User: What surface of the target does this nanobody cover?

Model: The target is a DUF2442 domain-containing protein from Chromatiaceae, and the nanobody covers strands, loops and short helices where aromatic side chains lie among acidic ones. The structures are modelled, so every effect on binding is a prediction rather than a measurement.

User: Here is the target: MDWDVKEAHVLEHGCIYVKFADGLEGKVRFQPTAYRGVFAKLRDPAEFNKLMVNGYFVTWPGELDLAPDAMHEQIEQSGEWIIH

And the starting nanobody, our first template: QVQLVESGGGLVQAGGSLRLSCAASGFTVSSNYMHWYRQAPGKEREWVAAINPGGGTTHYADSVKGRFTISRDNAKNTVYLQMNSLKPEDTAVYYCNVKIRVSYYYHISYWGQGTQVTVSA

Structure prediction before any mutation:
């Protein structure tokens, strides 16, 4: 499976760049409405900026891990994954 | 109920080997992302190795590449960490971890209680 993330970094609050091991790249964009539940802490830009790539997946402290298969699917279809 | 039980830790001399086991229940190891993490005293928990669902592609932190091997036995629902050429800096509590998809957007982690590995100089 080629959903492994090779690189990710914050572009601005609510937006990250992602590059997969298979060469696909794109963006993940958080809508203002997405900052609820497990994502609520990411409304704070300081918390959002703590983004990491842990081996092969995008994560934030507290073990908040984005689903790499869903991310790859959305980026492949439209160049970005919009999280509502 | 998700449960992870680590075993196989112990005291070993530098250059030695150990094999850790993680017996899983409440989910299927081959259908989920399985990891090993470790935490040395006074340090933050660090990622060590991963095995992907399905085909089982493996990943390693740079500090353990070529020395550690993650594997699984799907019939026993168990994940292993073979640790060779051990160094004193590998001394830590080793944790088994599963990342289970709980929504389209993200996974969450479940942890075992850990097993101590001590490597003497």
């Amino acid at each position: 499976m080629d959903w492994d993330v090779k690189e990710a970094h914050v572009l601005e609050h609510g937006c990250i760049y992602v590059k997969f091991a298979d060469g696909l790249e794109g963006k993940v964009r958080f809508q203002p409405t997405a900052y609820r539940g497990v994502f609520a802490k990411l409304r704070d830009p300081a918390e959002f900026n703590k983004l990491m790539v842990n081996g092969y997946f995008v994560t934030w402290p507290g073990e908040l891990d984005l689903a790499p298969d869903a991310m790859h699917e959305q980026i492949e279809q439209s160049g970005e994954w919009i999280i509502h | 109920q998700v449960q992870l039980v680590e075993s196989g830790g112990g005291l070993v001399q530098a250059g030695g080997s150990l094999r850790l086991s993680c017996a899983a229940s409440g989910f299927t190891v081959s259908s989920n992302y399985m990891h090993w993490y470790r935490q040395a005293p006074g340090k933050e928990r660090e990622w060590v190795a991963a095995i992907n669902p399905g085909g089982g592609t493996t990943h390693y932190a740079d500090s353990v590449k070529g020395r550690f091997t993650i594997s699984r036995d799907n019939a026993k629902n168990t994940v292993y960490l073979q640790m060779n050429s051990l160094k004193p800096e590998d001394t830590a509590v080793y944790y088994c971890n599963v990342k289970i998809r709980v929504s389209y957007y993200y996974h969450i982690s479940y942890w075992g209680q850990g097993t101590q590995v001590t490597v003497s100089a």

Numbering runs sequentially along each chain, with no antibody scheme. In the binder's CDR1, Y33 rests against target Y56. Is Y33I predicted to sacrifice binding strength?

Model: No, predicted strength is preserved. I33 leans on target F57 instead, so one hydrophobic contact may replace another. A tie leaves the template unchanged.

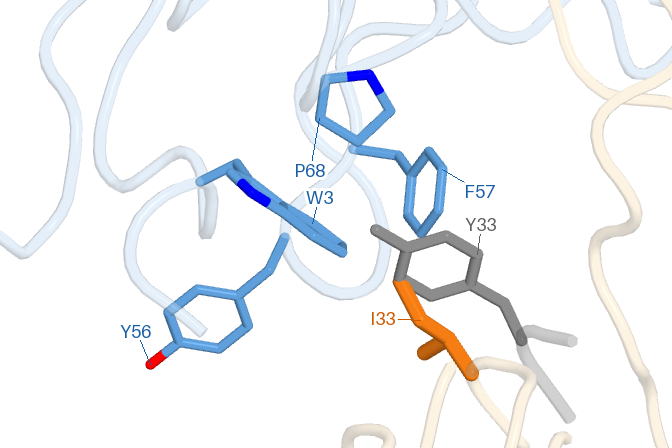
Y33I near target Y56 and F57, with the old side chain gray, the new one orange and target residues blue. Each close-up shows one of several predicted models, with close polar atoms joined by dashes; the text goes by what most predictions agree on, which may be fewer bonds.

User: CDR3's Y106 lies against target V38, F39 and L64. Which word fits the Y106K variant's predicted binding, stronger or weaker?

Model: Neither; about equal. Lysine finds no lasting contact, but the binder shifts and its R45 forms a salt bridge with target E63, which may compensate.

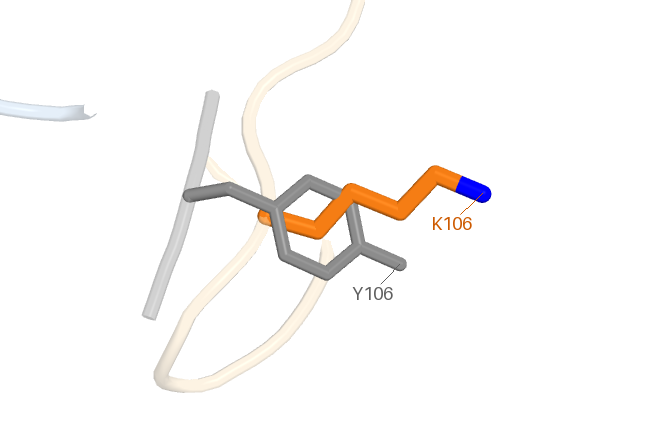
Y106K, with the old binder overlaid on the new pose and no target residue near enough to draw.

User: T57 in CDR2 only grazes target D4. Is T57S likely to strengthen binding?

Model: No, it is probably neutral. Serine makes no consistent contact, and the missing methyl seems to have contributed little.

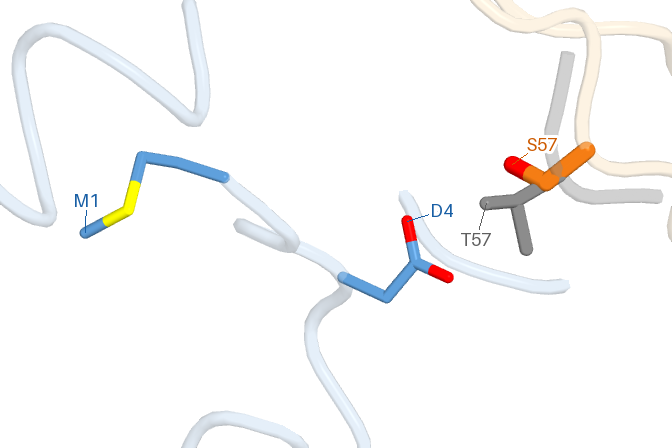
T57S beside target M1 and D4.

User: CDR3's Y105 packs against target F39, W81 and I83, with a backbone hydrogen bond to A67. Would one expect Y105L to bind less well than the template?

Model: No, comparable binding is expected. Leucine loses I83 but keeps F39, W81 and the backbone bond, so a smaller hydrophobic group apparently suffices.

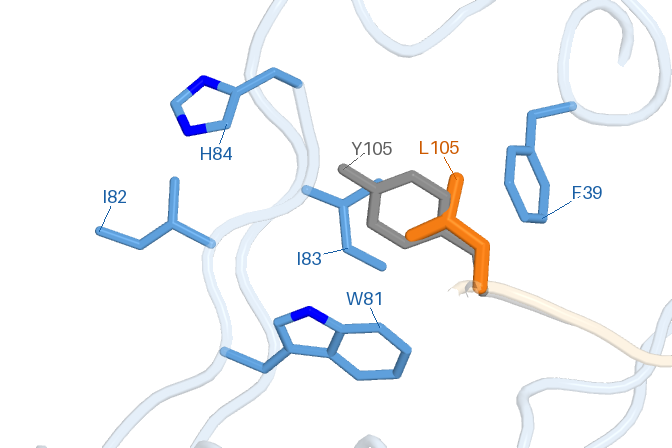
Y105L among target F39, W81 and I83.

User: Its neighbor Y104 touches target A70, Q74 and W81 and hydrogen-bonds to E73 and Q74. If the binder carried Y104N, would predicted binding get stronger?

Model: No, it would stay about the same. Asparagine merely brushes A70 and W81, so the tyrosine's contacts look dispensable in this template.

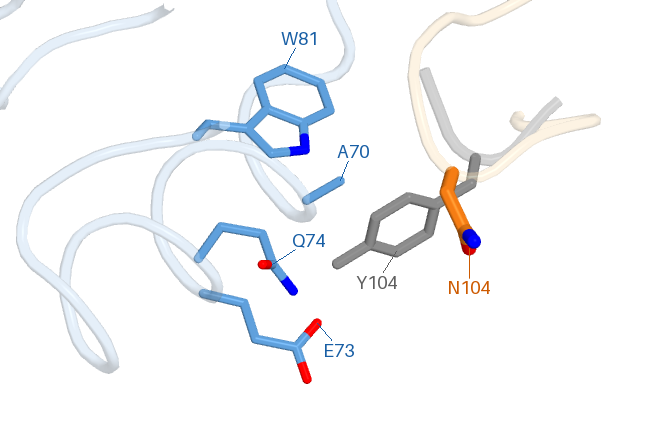
Y104N with target A70, E73, Q74 and W81.

User: S109 in CDR3 sits against target E63. Does S109Y sacrifice binding strength in the model?

Model: Yes, predicted strength drops, and the template stays. The variant has no reliable pose, so crowding by the large ring is only a guess.

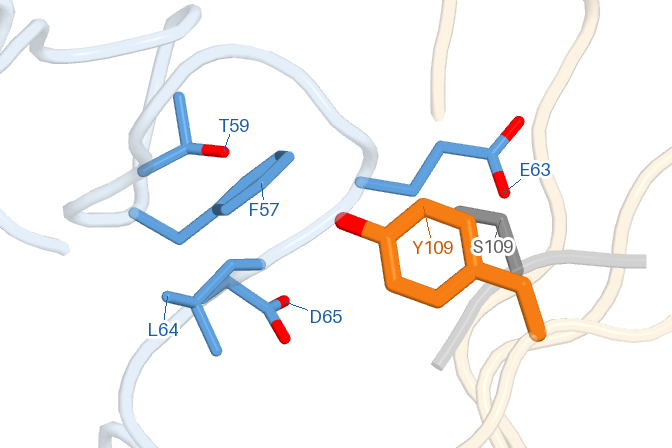
S109Y near target E63, L64 and D65.

User: Back at Y106, on target V38, F39 and L64: is predicted binding stronger or weaker with Y106R?

Model: Neither; roughly level. Like lysine, arginine holds no stable contact, the pose moves, and binder R45 pairs with target E63. Neither positive side chain appears to suit that hydrophobic patch, though the binder accommodates both.

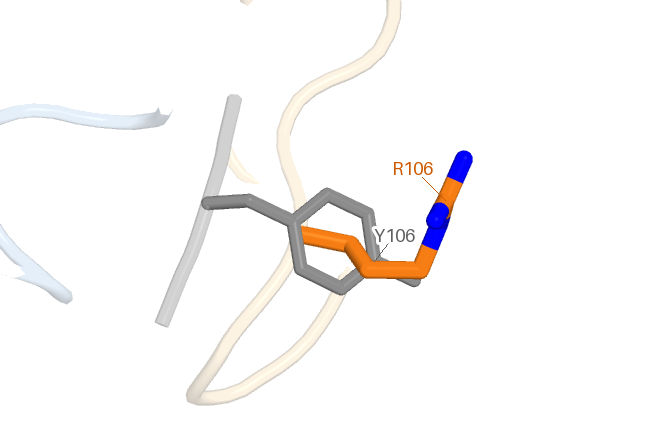
Y106R, with the old binder superimposed on the new pose and no target residue within drawing range.

User: G54 in CDR2 has no regular contact with the target. Is G54A likely to strengthen binding?

Model: No, probably neutral. Alanine makes no lasting contact either. Binder Y106 and S109 lose some packing, at no evident cost.

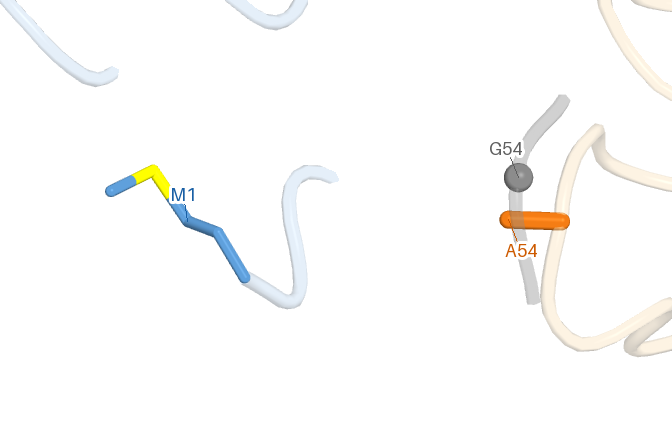
G54A near target M1.

User: CDR1's H35 both packs against and hydrogen-bonds to target Y56. Would one expect H35K to bind less well than the template?

Model: Yes, weaker binding is predicted, so the edit is dropped. No dependable pose emerges, but a flexible, charged side chain may fit poorly against an aromatic surface.

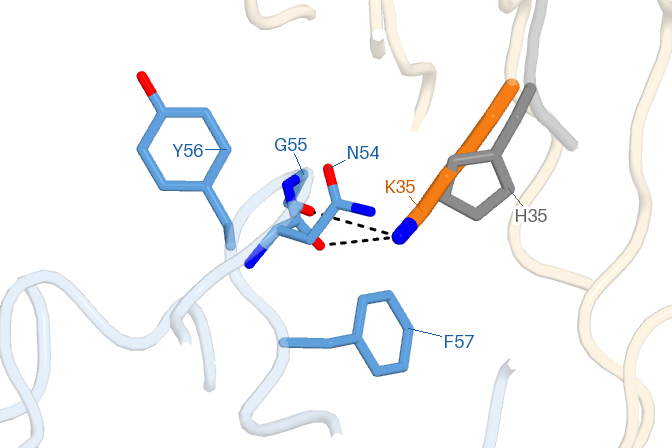
H35K facing target N54, G55, Y56 and F57.

User: If that same histidine on target Y56 were replaced through H35Q, would modelled binding get stronger?

Model: No, it would hold about steady. Glutamine loses the hydrogen bond but lies against target Y56 and F57. Being neutral and similar in size, it plausibly fits where lysine struggles.

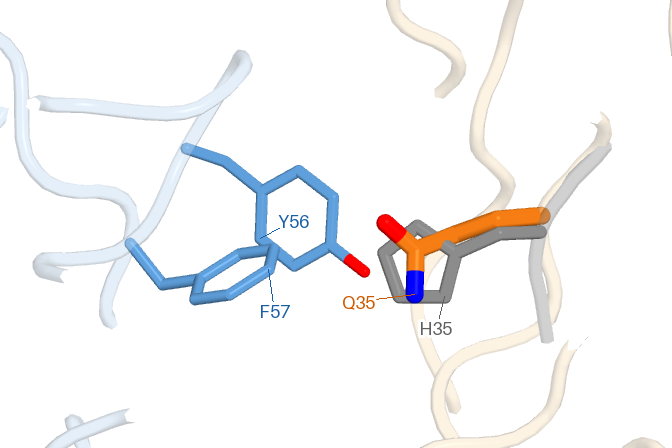
H35Q with target Y56 and F57.

User: CDR3's K99 touches target F57 and D65 and forms a salt bridge with D65. Is K99M expected to sacrifice strength?

Model: No, predicted strength holds. Methionine keeps both packing contacts without the salt bridge, suggesting that the chain's bulk matters more than its charge.

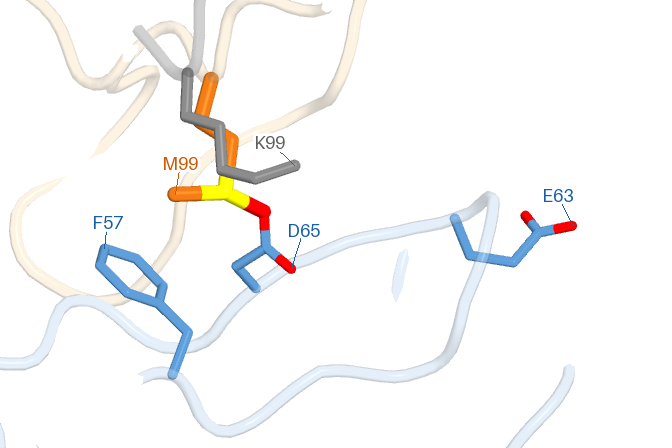
K99M with target F57, E63 and D65.

User: N52 in CDR2 hydrogen-bonds to target D4. Stronger or weaker predicted binding for N52D?

Model: Stronger, by a large margin, and this variant becomes the template. D52 rests on target M1. Binder Y33 and H35 stop packing on target Y56, with Y33 now hydrogen-bonding to W3 and H35 meeting G55. That rearrangement may help, but with D52 close to the equally negative D4, the contacts don't fully explain the gain.

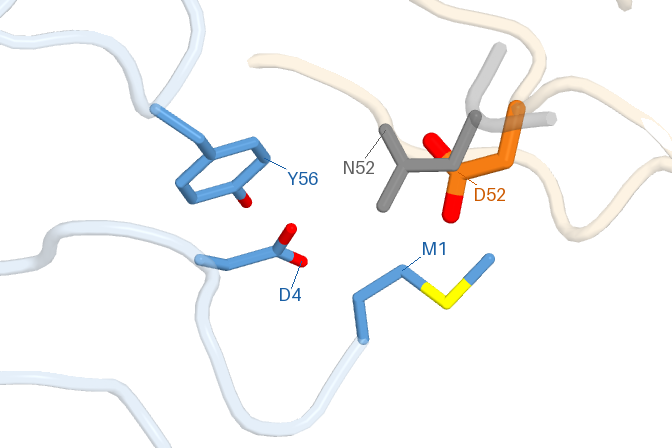
N52D with target M1, D4 and Y56.

User: With H35 now against target G55, is H35Y likely to strengthen binding?

Model: No, it probably weakens it, and is not kept. Tyrosine scarcely reaches target F57, while binder Y33 loses W3 and F57, and D52 loses M1. The larger ring may disturb the new arrangement.

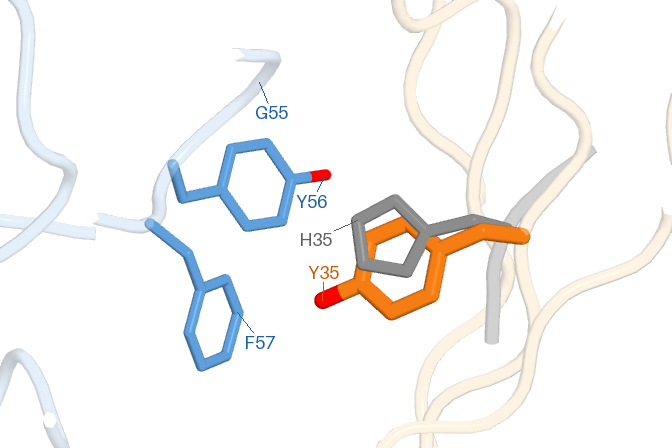
H35Y near target G55, Y56 and F57.

User: CDR3's H107 touches target F57 and A67 and makes a backbone hydrogen bond with D65. Would one expect H107F to bind less well than the template?

Model: No, better binding is expected, and H107F joins N52D in the template. Phenylalanine keeps those contacts and adds target P68. A nonpolar ring probably suits this hydrophobic spot better than histidine does.

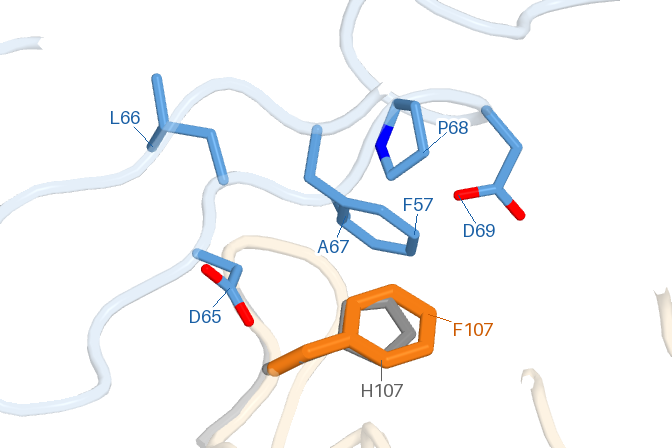
H107F among target F57, D65, A67 and P68.

User: Y104 now lies on target A70 and W81, still hydrogen-bonding to E73 and Q74. With Y104R, would predicted binding get stronger?

Model: No, it would weaken instead, so tyrosine stays. Arginine only skims target A67, A70, E73 and Q74, and binder Y105 loses F39 and I83. Since asparagine is tolerated in the earlier template, the cost may come from unsettling that neighbor.

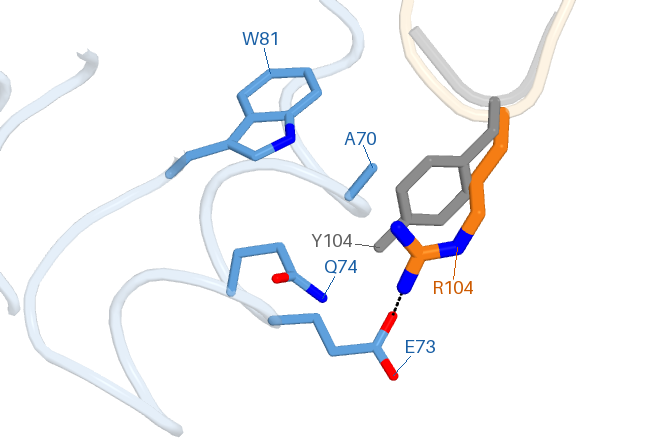
Y104R with target A70, E73, Q74 and W81.

User: R101 in CDR3 forms a salt bridge with target D69. Does R101Y sacrifice predicted strength?

Model: Yes, a great deal, and arginine remains. Tyrosine hydrogen-bonds to D69, but that seems a poor substitute for pairing opposite charges. Binder Y105 also loses target F39, and Y106 loses L64.

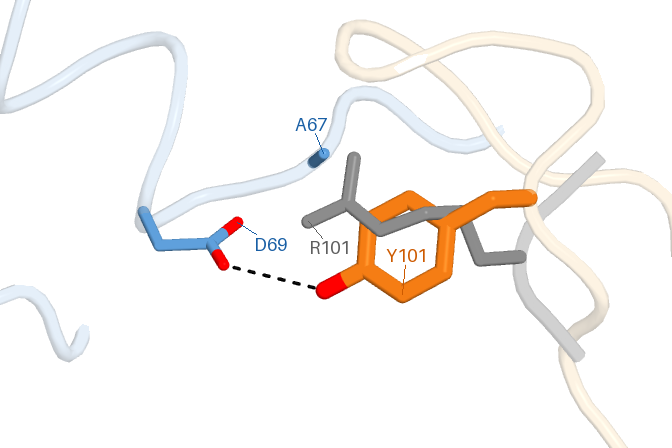
R101Y with target A67 and D69.

User: In this template, S109 packs against target E63, bonds to it backbone to backbone, and hydrogen-bonds to D65. Is S109G predicted to bind more strongly or more weakly?

Model: Neither; about the same. Glycine retains only the backbone bond, so serine's side chain seems to add little.

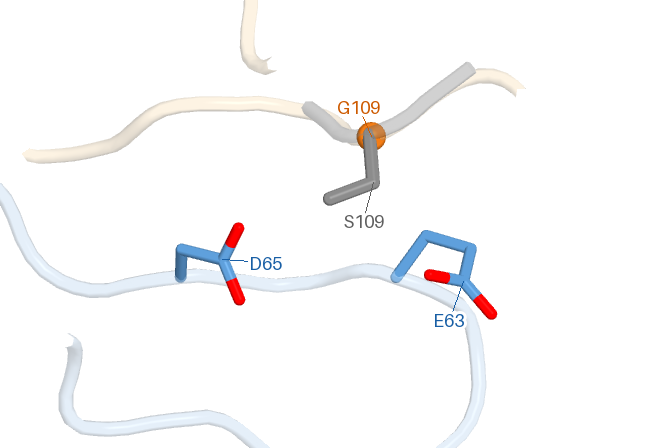
S109G beside target E63 and D65.

User: For that same serine, next to target E63 and D65, is S109D likely to strengthen binding?

Model: Yes, likely, and it enters the template. Aspartate keeps the backbone bond and the packing with E63. Its shortness may let it fit, but it brings negative charge near D65, and the contacts leave the improvement unexplained.

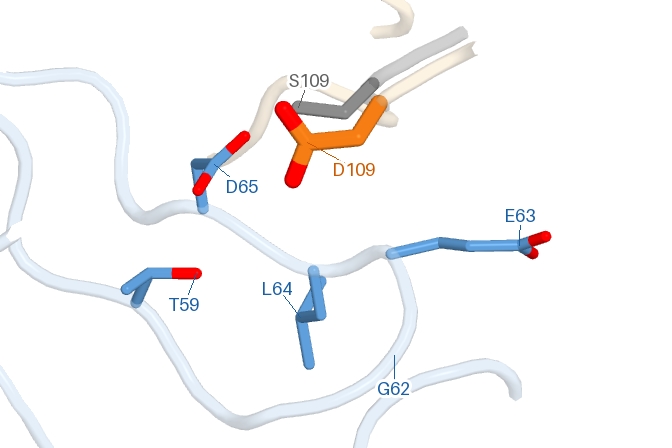
S109D with target E63, L64 and D65.

User: So D109 holds target E63 by backbone and packing, close to D65. Would one expect D109E to bind less well than the template?

Model: Yes, far weaker binding is predicted, so aspartate stays. Glutamate hydrogen-bonds to target T59 and the G62 backbone and presses against D65, but gives up the backbone bond to E63. Binder Y33 loses W3 too. The extra methylene probably disrupts a backbone pairing that glycine, serine and aspartate all allow.

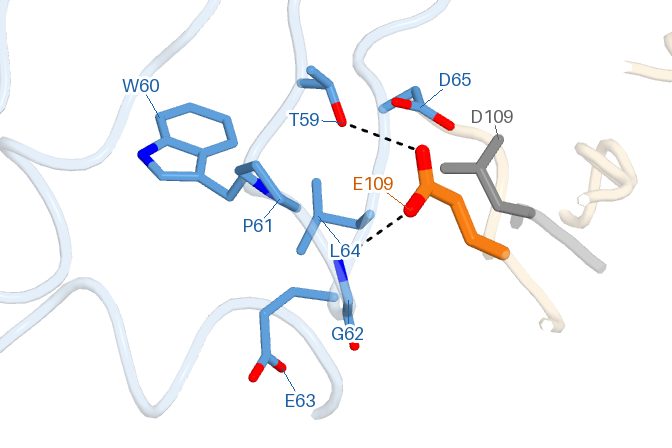
D109E with target T59, G62, E63 and D65.

User: Which design is best overall?

Model: N52D+H107F+S109D, which has a confidently modelled interface and is predicted to bind far better than the start: QVQLVESGGGLVQAGGSLRLSCAASGFTVSSNYMHWYRQAPGKEREWVAAIDPGGGTTHYADSVKGRFTISRDNAKNTVYLQMNSLKPEDTAVYYCNVKIRVSYYYFIDYWGQGTQVTVSA

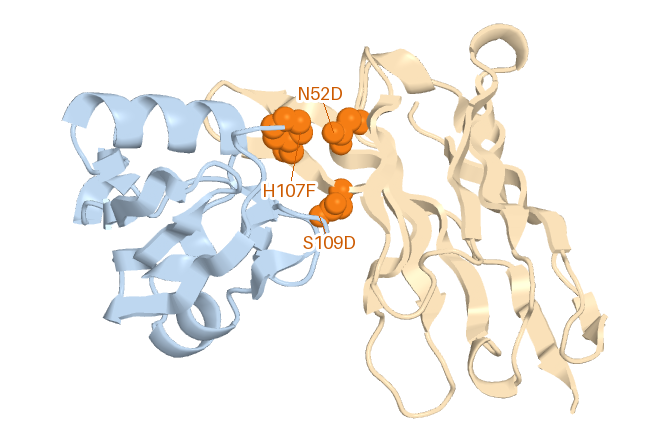
The whole final complex, target pale blue and binder pale orange, with side chains changed from the start as orange spheres.

User: What does this target want from a binder?

Model: The predictions favor a CDR3 whose backbone pairs with target E63, D65 and A67, through binder positions 109, 107 and 105. They favor a nonpolar ring at 107 against target F57, A67 and P68, and arginine at 101 opposite D69. Position 109 does best short, with aspartate preferred. Aspartate is also favored at 52, by target M1, so nearby like charge alone is no reason to reject an edit.

In the starting template, binder 33, 99 and 105 accept other hydrophobic side chains, 35 accepts glutamine, and 104 and 106 can give up their tyrosines without predicted loss. The models argue against lysine or tyrosine at 35, arginine at 104, tyrosine in place of the salt-bridging R101, and anything as large as glutamate or tyrosine at 109.